Biochemist: The target is ribosome-binding factor A from Thermoprotei: MEKGILLNKLTRAEEALRKVVVPGYNIDVISSGIVSKLRISNDGRKLAVYLNFSSKEPACLFRRFISDTVWSTIAENIRDTLVNISLFDEVLVLDDSSESLLIQLE

The starting design is a 69-residue minibinder: NIVLKPREESPESEKLRKEIKDLYKKIEKVKKKPKSKKNKKEYKKLMNLFLDKKRKLSEMIFEIEVKNN

How does it sit?

Structural biologist: Two binder helices cover the target's Ile27, Leu61, Phe62 and Phe65. The binder's first strand pairs with the target's Leu38, and its second touches the target helix carrying Leu7. All structures here are computed, not measured, and each effect reflects how a prediction model scores the interface.

Biochemist: What does I2S+I27M+L51N do? Binder Ile2 touches target Leu6 and Leu10, binder Ile27 meets target Phe65, and binder Leu51 rests on target Tyr25, Ile27 and Phe62.

Structural biologist: It scores far below the starting design, with no reliable placement. Making two hydrophobic contacts polar may be responsible.

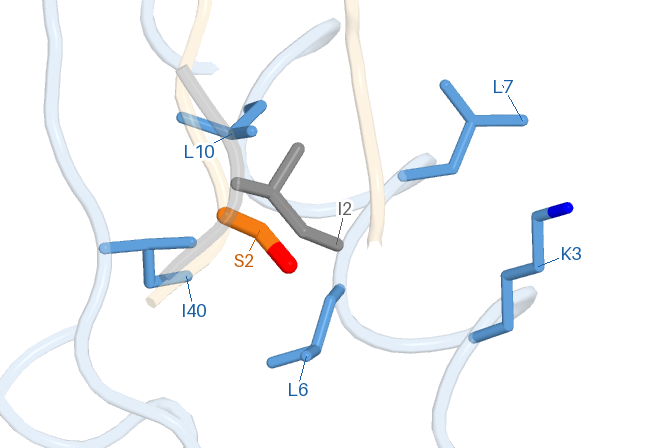
I2S near target Leu6 and Leu10, with old side chains gray, new ones orange and target residues blue. Only one of the repeated predictions is pictured each time, with dashes for its possible hydrogen bonds; only those that persist from model to model count as bonds in the text.

Biochemist: And N1V+L51W+V66L? Besides Leu51, it changes Asn1, against target Arg39 and Asn42, and Val66, against target Lys3.

Structural biologist: It is inferior by the score, and its position is uncertain. Tryptophan might crowd the aromatic patch, though any of the edits could matter.

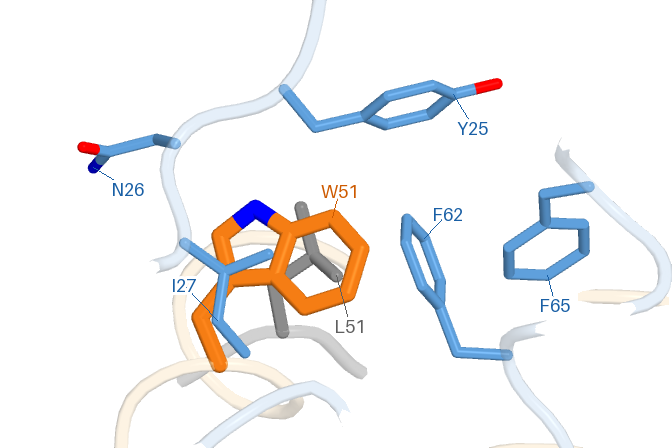
L51W with target Tyr25, Ile27 and Phe62.

Biochemist: What about F62K, where the binder's ring lies against target Glu14 and Ile30?

Structural biologist: It is predicted to be harmless, without improving on the parent sequence. The lysine sits near the like-charged target Arg18, and binder Val66 leaves target Lys3. The contacts don't explain this tolerance.

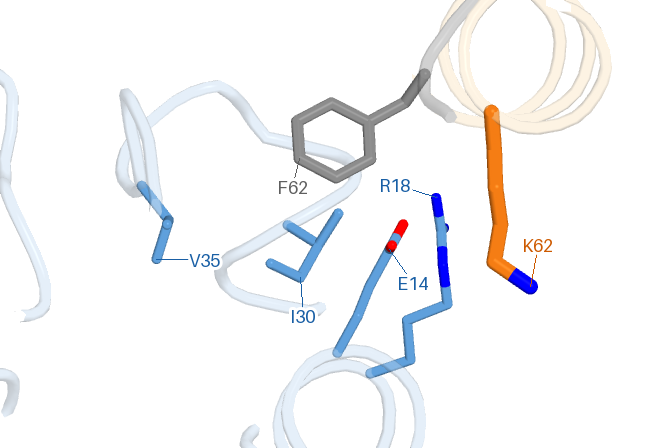
F62K with target Glu14, Arg18 and Ile30.

Biochemist: Y24H+F50M+F62L changes that ring and two others. Tyr24 touches target Leu61 and Phe65 and hydrogen-bonds to target Arg64, while Phe50 meets target Phe62 and Phe65.

Structural biologist: The combination is computed to be unfavorable, leaving no dependable pose. Reduced aromatic packing is a plausible cause.

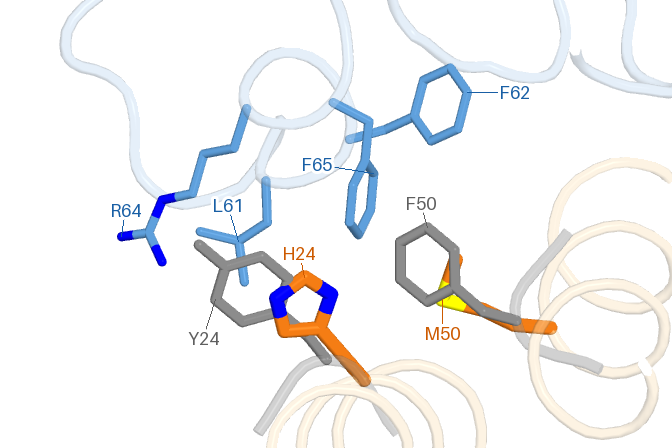
Y24H+F50M with target Leu61, Phe62, Arg64 and Phe65.

Biochemist: How does Y24I+I64N fare? It alters Tyr24 again, plus Ile64, which contacts target Leu7.

Structural biologist: It scores below the parent sequence and cannot be placed confidently. Isoleucine lacks tyrosine's hydroxyl, and asparagine probably suits a leucine neighbor poorly.

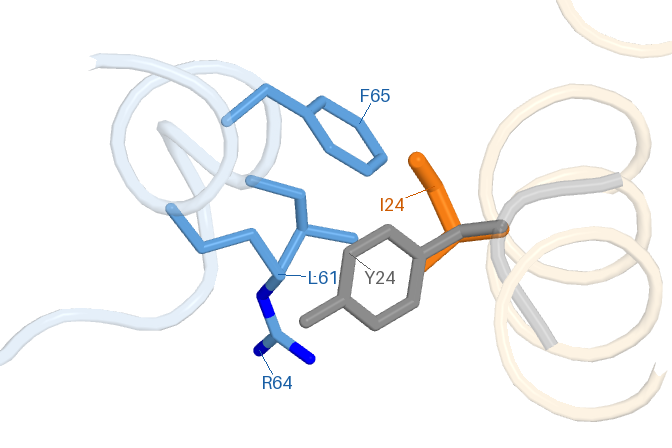
Y24I with target Leu61, Arg64 and Phe65.

Biochemist: And K54L? The lysine hydrogen-bonds to the backbone of target Ser32 and leans on that residue and target Phe62.

Structural biologist: This design is superior by the score and becomes the parent sequence. Leu54 packs against target Ile27 and Phe62, suggesting that this spot values hydrophobic contact over the lost hydrogen bond.

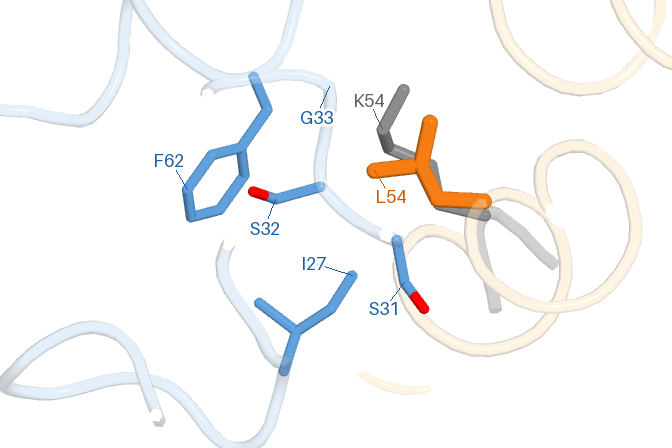
K54L with target Ile27, Ser32 and Phe62.

Biochemist: What of N48D+L51H+S58E? Asn48 has no steady partner, Leu51 touches target Ile27 and Phe62, and Ser58 hydrogen-bonds to target Arg18 and Ser31.

Structural biologist: It is predicted to be very harmful, with no trustworthy pose. Histidine may suit the hydrophobic patch poorly, or glutamate may not fit where serine does.

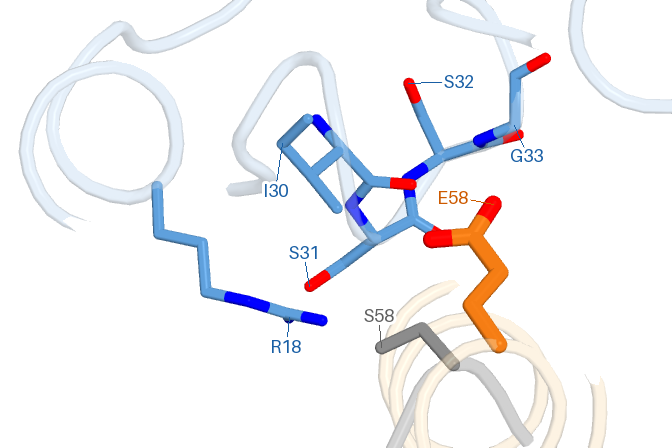
S58E laid onto the parent sequence's pose, with target Arg18 and Ser31.

Biochemist: Does I20V matter? The isoleucine only grazes target Leu61.

Structural biologist: The score is about level, so the parent sequence stays. Valine grazes the same residue, probably changing little, although binder Ile64 and Val66 lose contact with target Thr11 and Leu7, respectively.

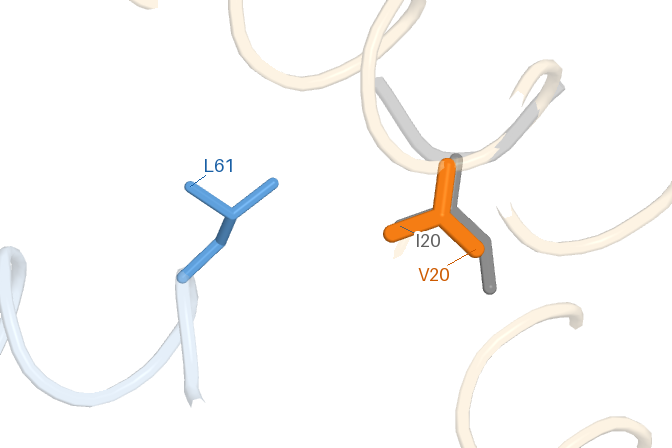
I20V with target Leu61.

Biochemist: How about K5R+K67Y? Lys5 brushes target Ser36 and Lys37, and Lys67 has no consistent contact.

Structural biologist: The pair is computed to be favorable and is carried forward. Arg5 forms a salt bridge with target Glu14. Tyr67 lies along target Arg39, Ile40 and Ser41, pairing backbones with target Ile40 and Asn42. The pose shifts, and binder Asn1 loses its contacts. The bridge, the strand pairing or both could account for the gain.

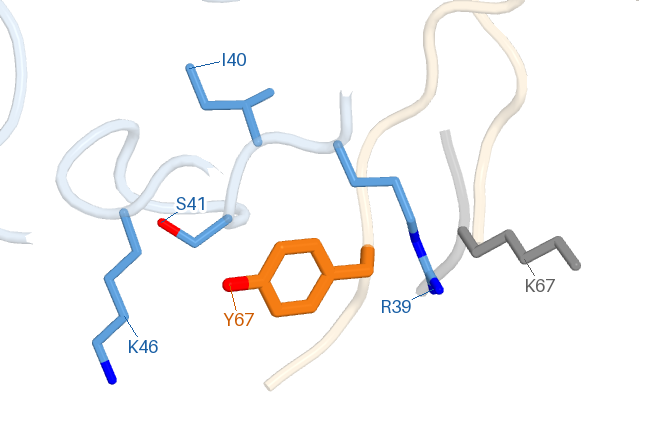
K67Y with target Arg39, Ile40 and Ser41, the old binder laid onto the new pose.

Biochemist: And L51W+L54W, where both leucines touch target Ile27 and Phe62?

Structural biologist: It scores far below the parent sequence, without a credible pose. Two tryptophans are probably too bulky here.

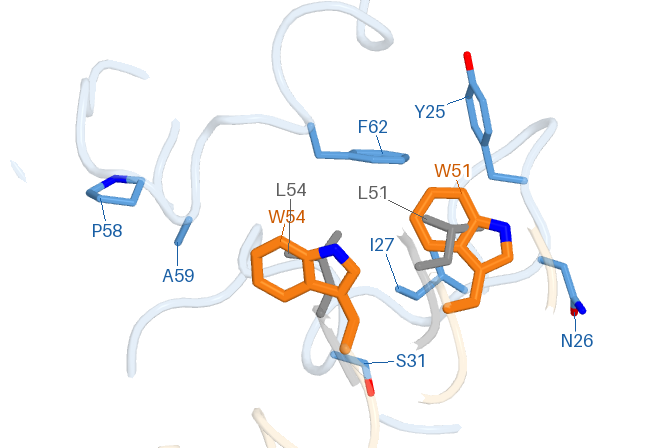
L51W+L54W with target Ile27 and Phe62.

Biochemist: What happens with I2M+R5Q+F50G? Ile2 now touches target Lys3, Arg5 has its salt bridge, and Phe50 contacts target Leu61, Phe62 and Phe65.

Structural biologist: It is greatly inferior by the score, and its placement is unresolved. Glycine removes a ring and may loosen the helix, while glutamine cannot form a salt bridge.

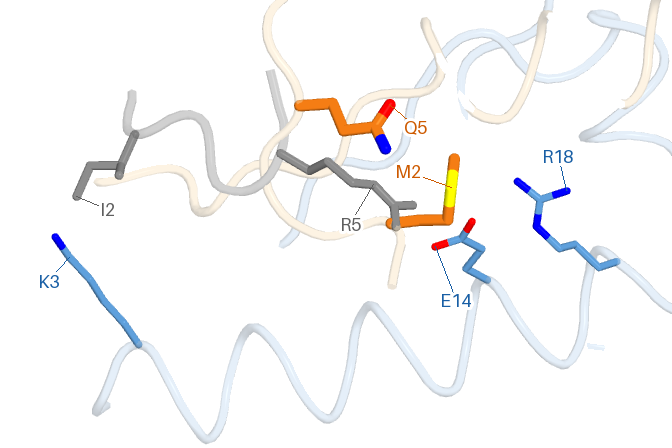
I2M+R5Q laid onto the parent sequence's pose, with target Lys3, Glu14 and Arg18.

Biochemist: And N68H? The asparagine hydrogen-bonds to target Asn42.

Structural biologist: It is computed to be neutral and isn't kept. Histidine hardly reaches that partner, but binder Asn69 bonds to target Asp43 and binder Ile64 meets target Leu38, perhaps compensating.

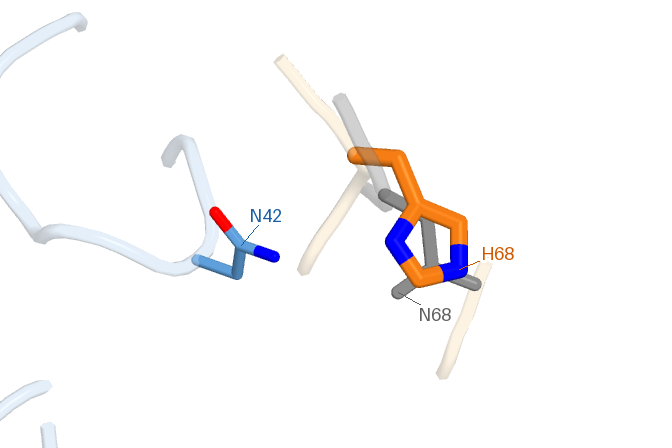
N68H with target Asn42.

Biochemist: What about F50R+R55K+N69G? Phe50 sits in its hydrophobic cluster, Arg55 bonds to the backbone of target Asn26 and touches target Ile27 and Ser31, and Asn69 skims target Asn42.

Structural biologist: This is predicted to be strongly harmful, and no pose is convincing. Putting a charge into that cluster is my suspect, though the edit isn't isolated.

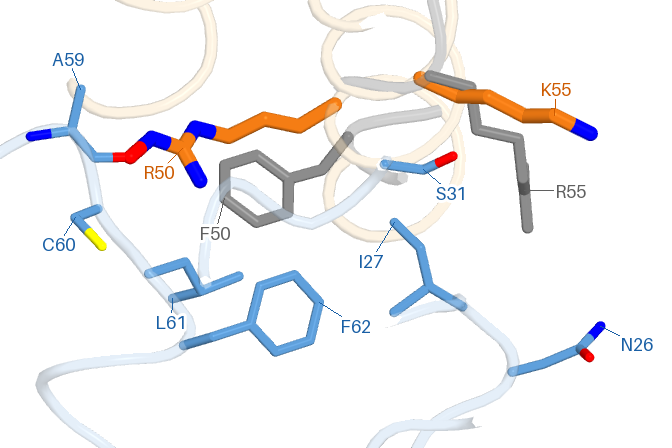
F50R+R55K with target Asn26, Ile27, Leu61 and Phe62.

Biochemist: How does E63Q do? The glutamate pairs through its backbone with target Leu38.

Structural biologist: It scores above the parent sequence and replaces it. Gln63 keeps that pairing, adds one with target Ser36 and rests on target Lys37. Binder Arg7 gains a salt bridge to target Glu57, although some packing is lost and like charges approach elsewhere. The neutral amide may let the strands settle together better.

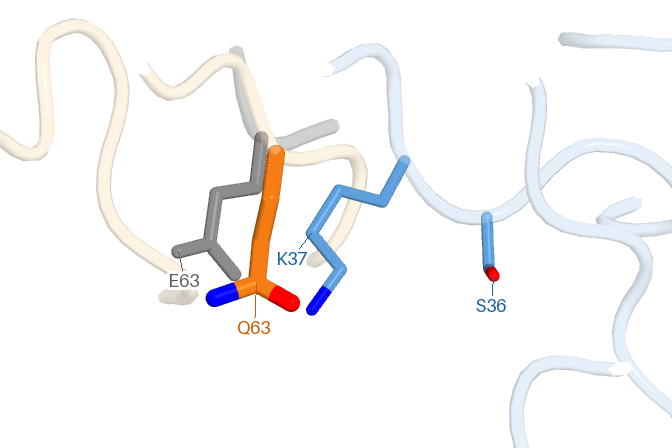
E63Q with target Ser36 and Lys37.

Biochemist: And N1D+R5K+I64L? Asn1 scarcely touches target Arg39, Arg5 bridges to target Glu14 near target Arg18, and Ile64 contacts target Leu10.

Structural biologist: Together they are predicted to be helpful, giving a new parent sequence. Asp1 forms a salt bridge with target Arg39, and Leu64 reaches target Leu10 and Leu38. Lys5 gives up the bridge and remains near target Arg18, so the new contacts presumably outweigh that loss.

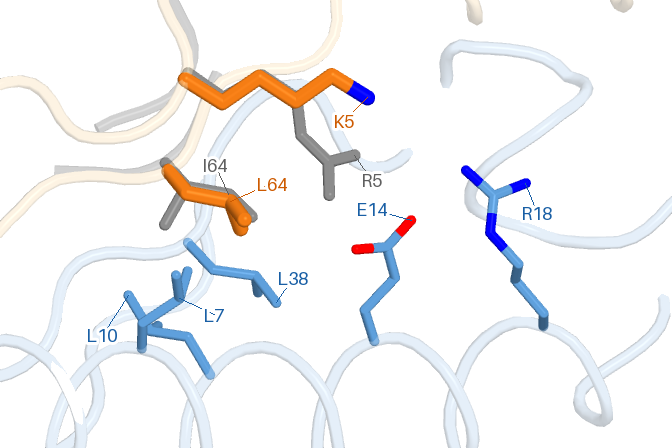
I64L+R5K with target Leu10, Glu14, Arg18 and Leu38.

Biochemist: What does Y43W+F62V+N69H do? Tyr43 grazes target Tyr25, Phe62 now touches target Glu14, Ile30 and Val35 through Leu38, and Asn69 bonds to target Lys46.

Structural biologist: It is computed to be highly unfavorable. The pose moves, and none of the new residues holds a steady contact. Phe62 may matter more now than when lysine was tolerated there, but the other edits could contribute.

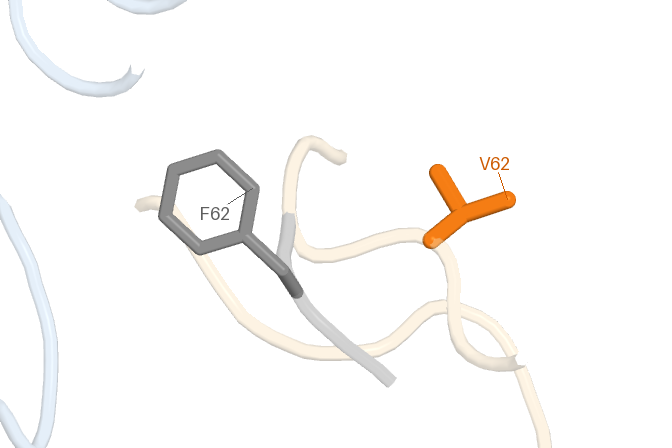
F62V, with the old binder laid onto the new pose and no target residue close enough to draw.

Biochemist: Which design is best overall?

Structural biologist: The one carrying N1D+K54L+E63Q+I64L+K67Y, with position 5 back at lysine. It scores far above the start, with a confidently predicted interface: DIVLKPREESPESEKLRKEIKDLYKKIEKVKKKPKSKKNKKEYKKLMNLFLDKLRKLSEMIFQLEVYNN

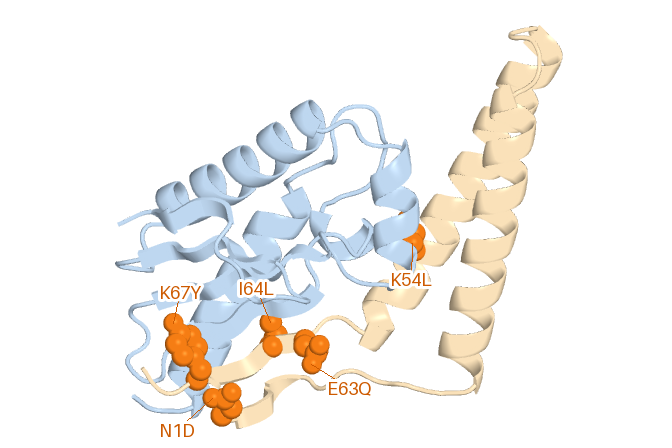
The final complex, target pale blue and binder pale orange, with side chains that differ from the start as orange spheres.

Biochemist: So what does this target want?

Structural biologist: The predictions favor hydrophobic cover for target Ile27, Leu61, Phe62 and Phe65, supplied by the binder's aromatic Tyr24 and Phe50 and its leucines at 51 and 54. They also favor a binder strand paired along target Ser36 to Asn42, with neutral Gln63, hydrophobic Leu64 and aromatic Tyr67, next to the well-packed binder Phe62. At the edge, an acidic binder residue 1 complements target Arg39. Of these choices, only Leu54 and Gln63 improve the score as single edits.

The predictions argue against polar or oversized residues at binder position 51, tryptophan at 54, and losing the rings at 24 or 50, although those warnings all come from combined edits.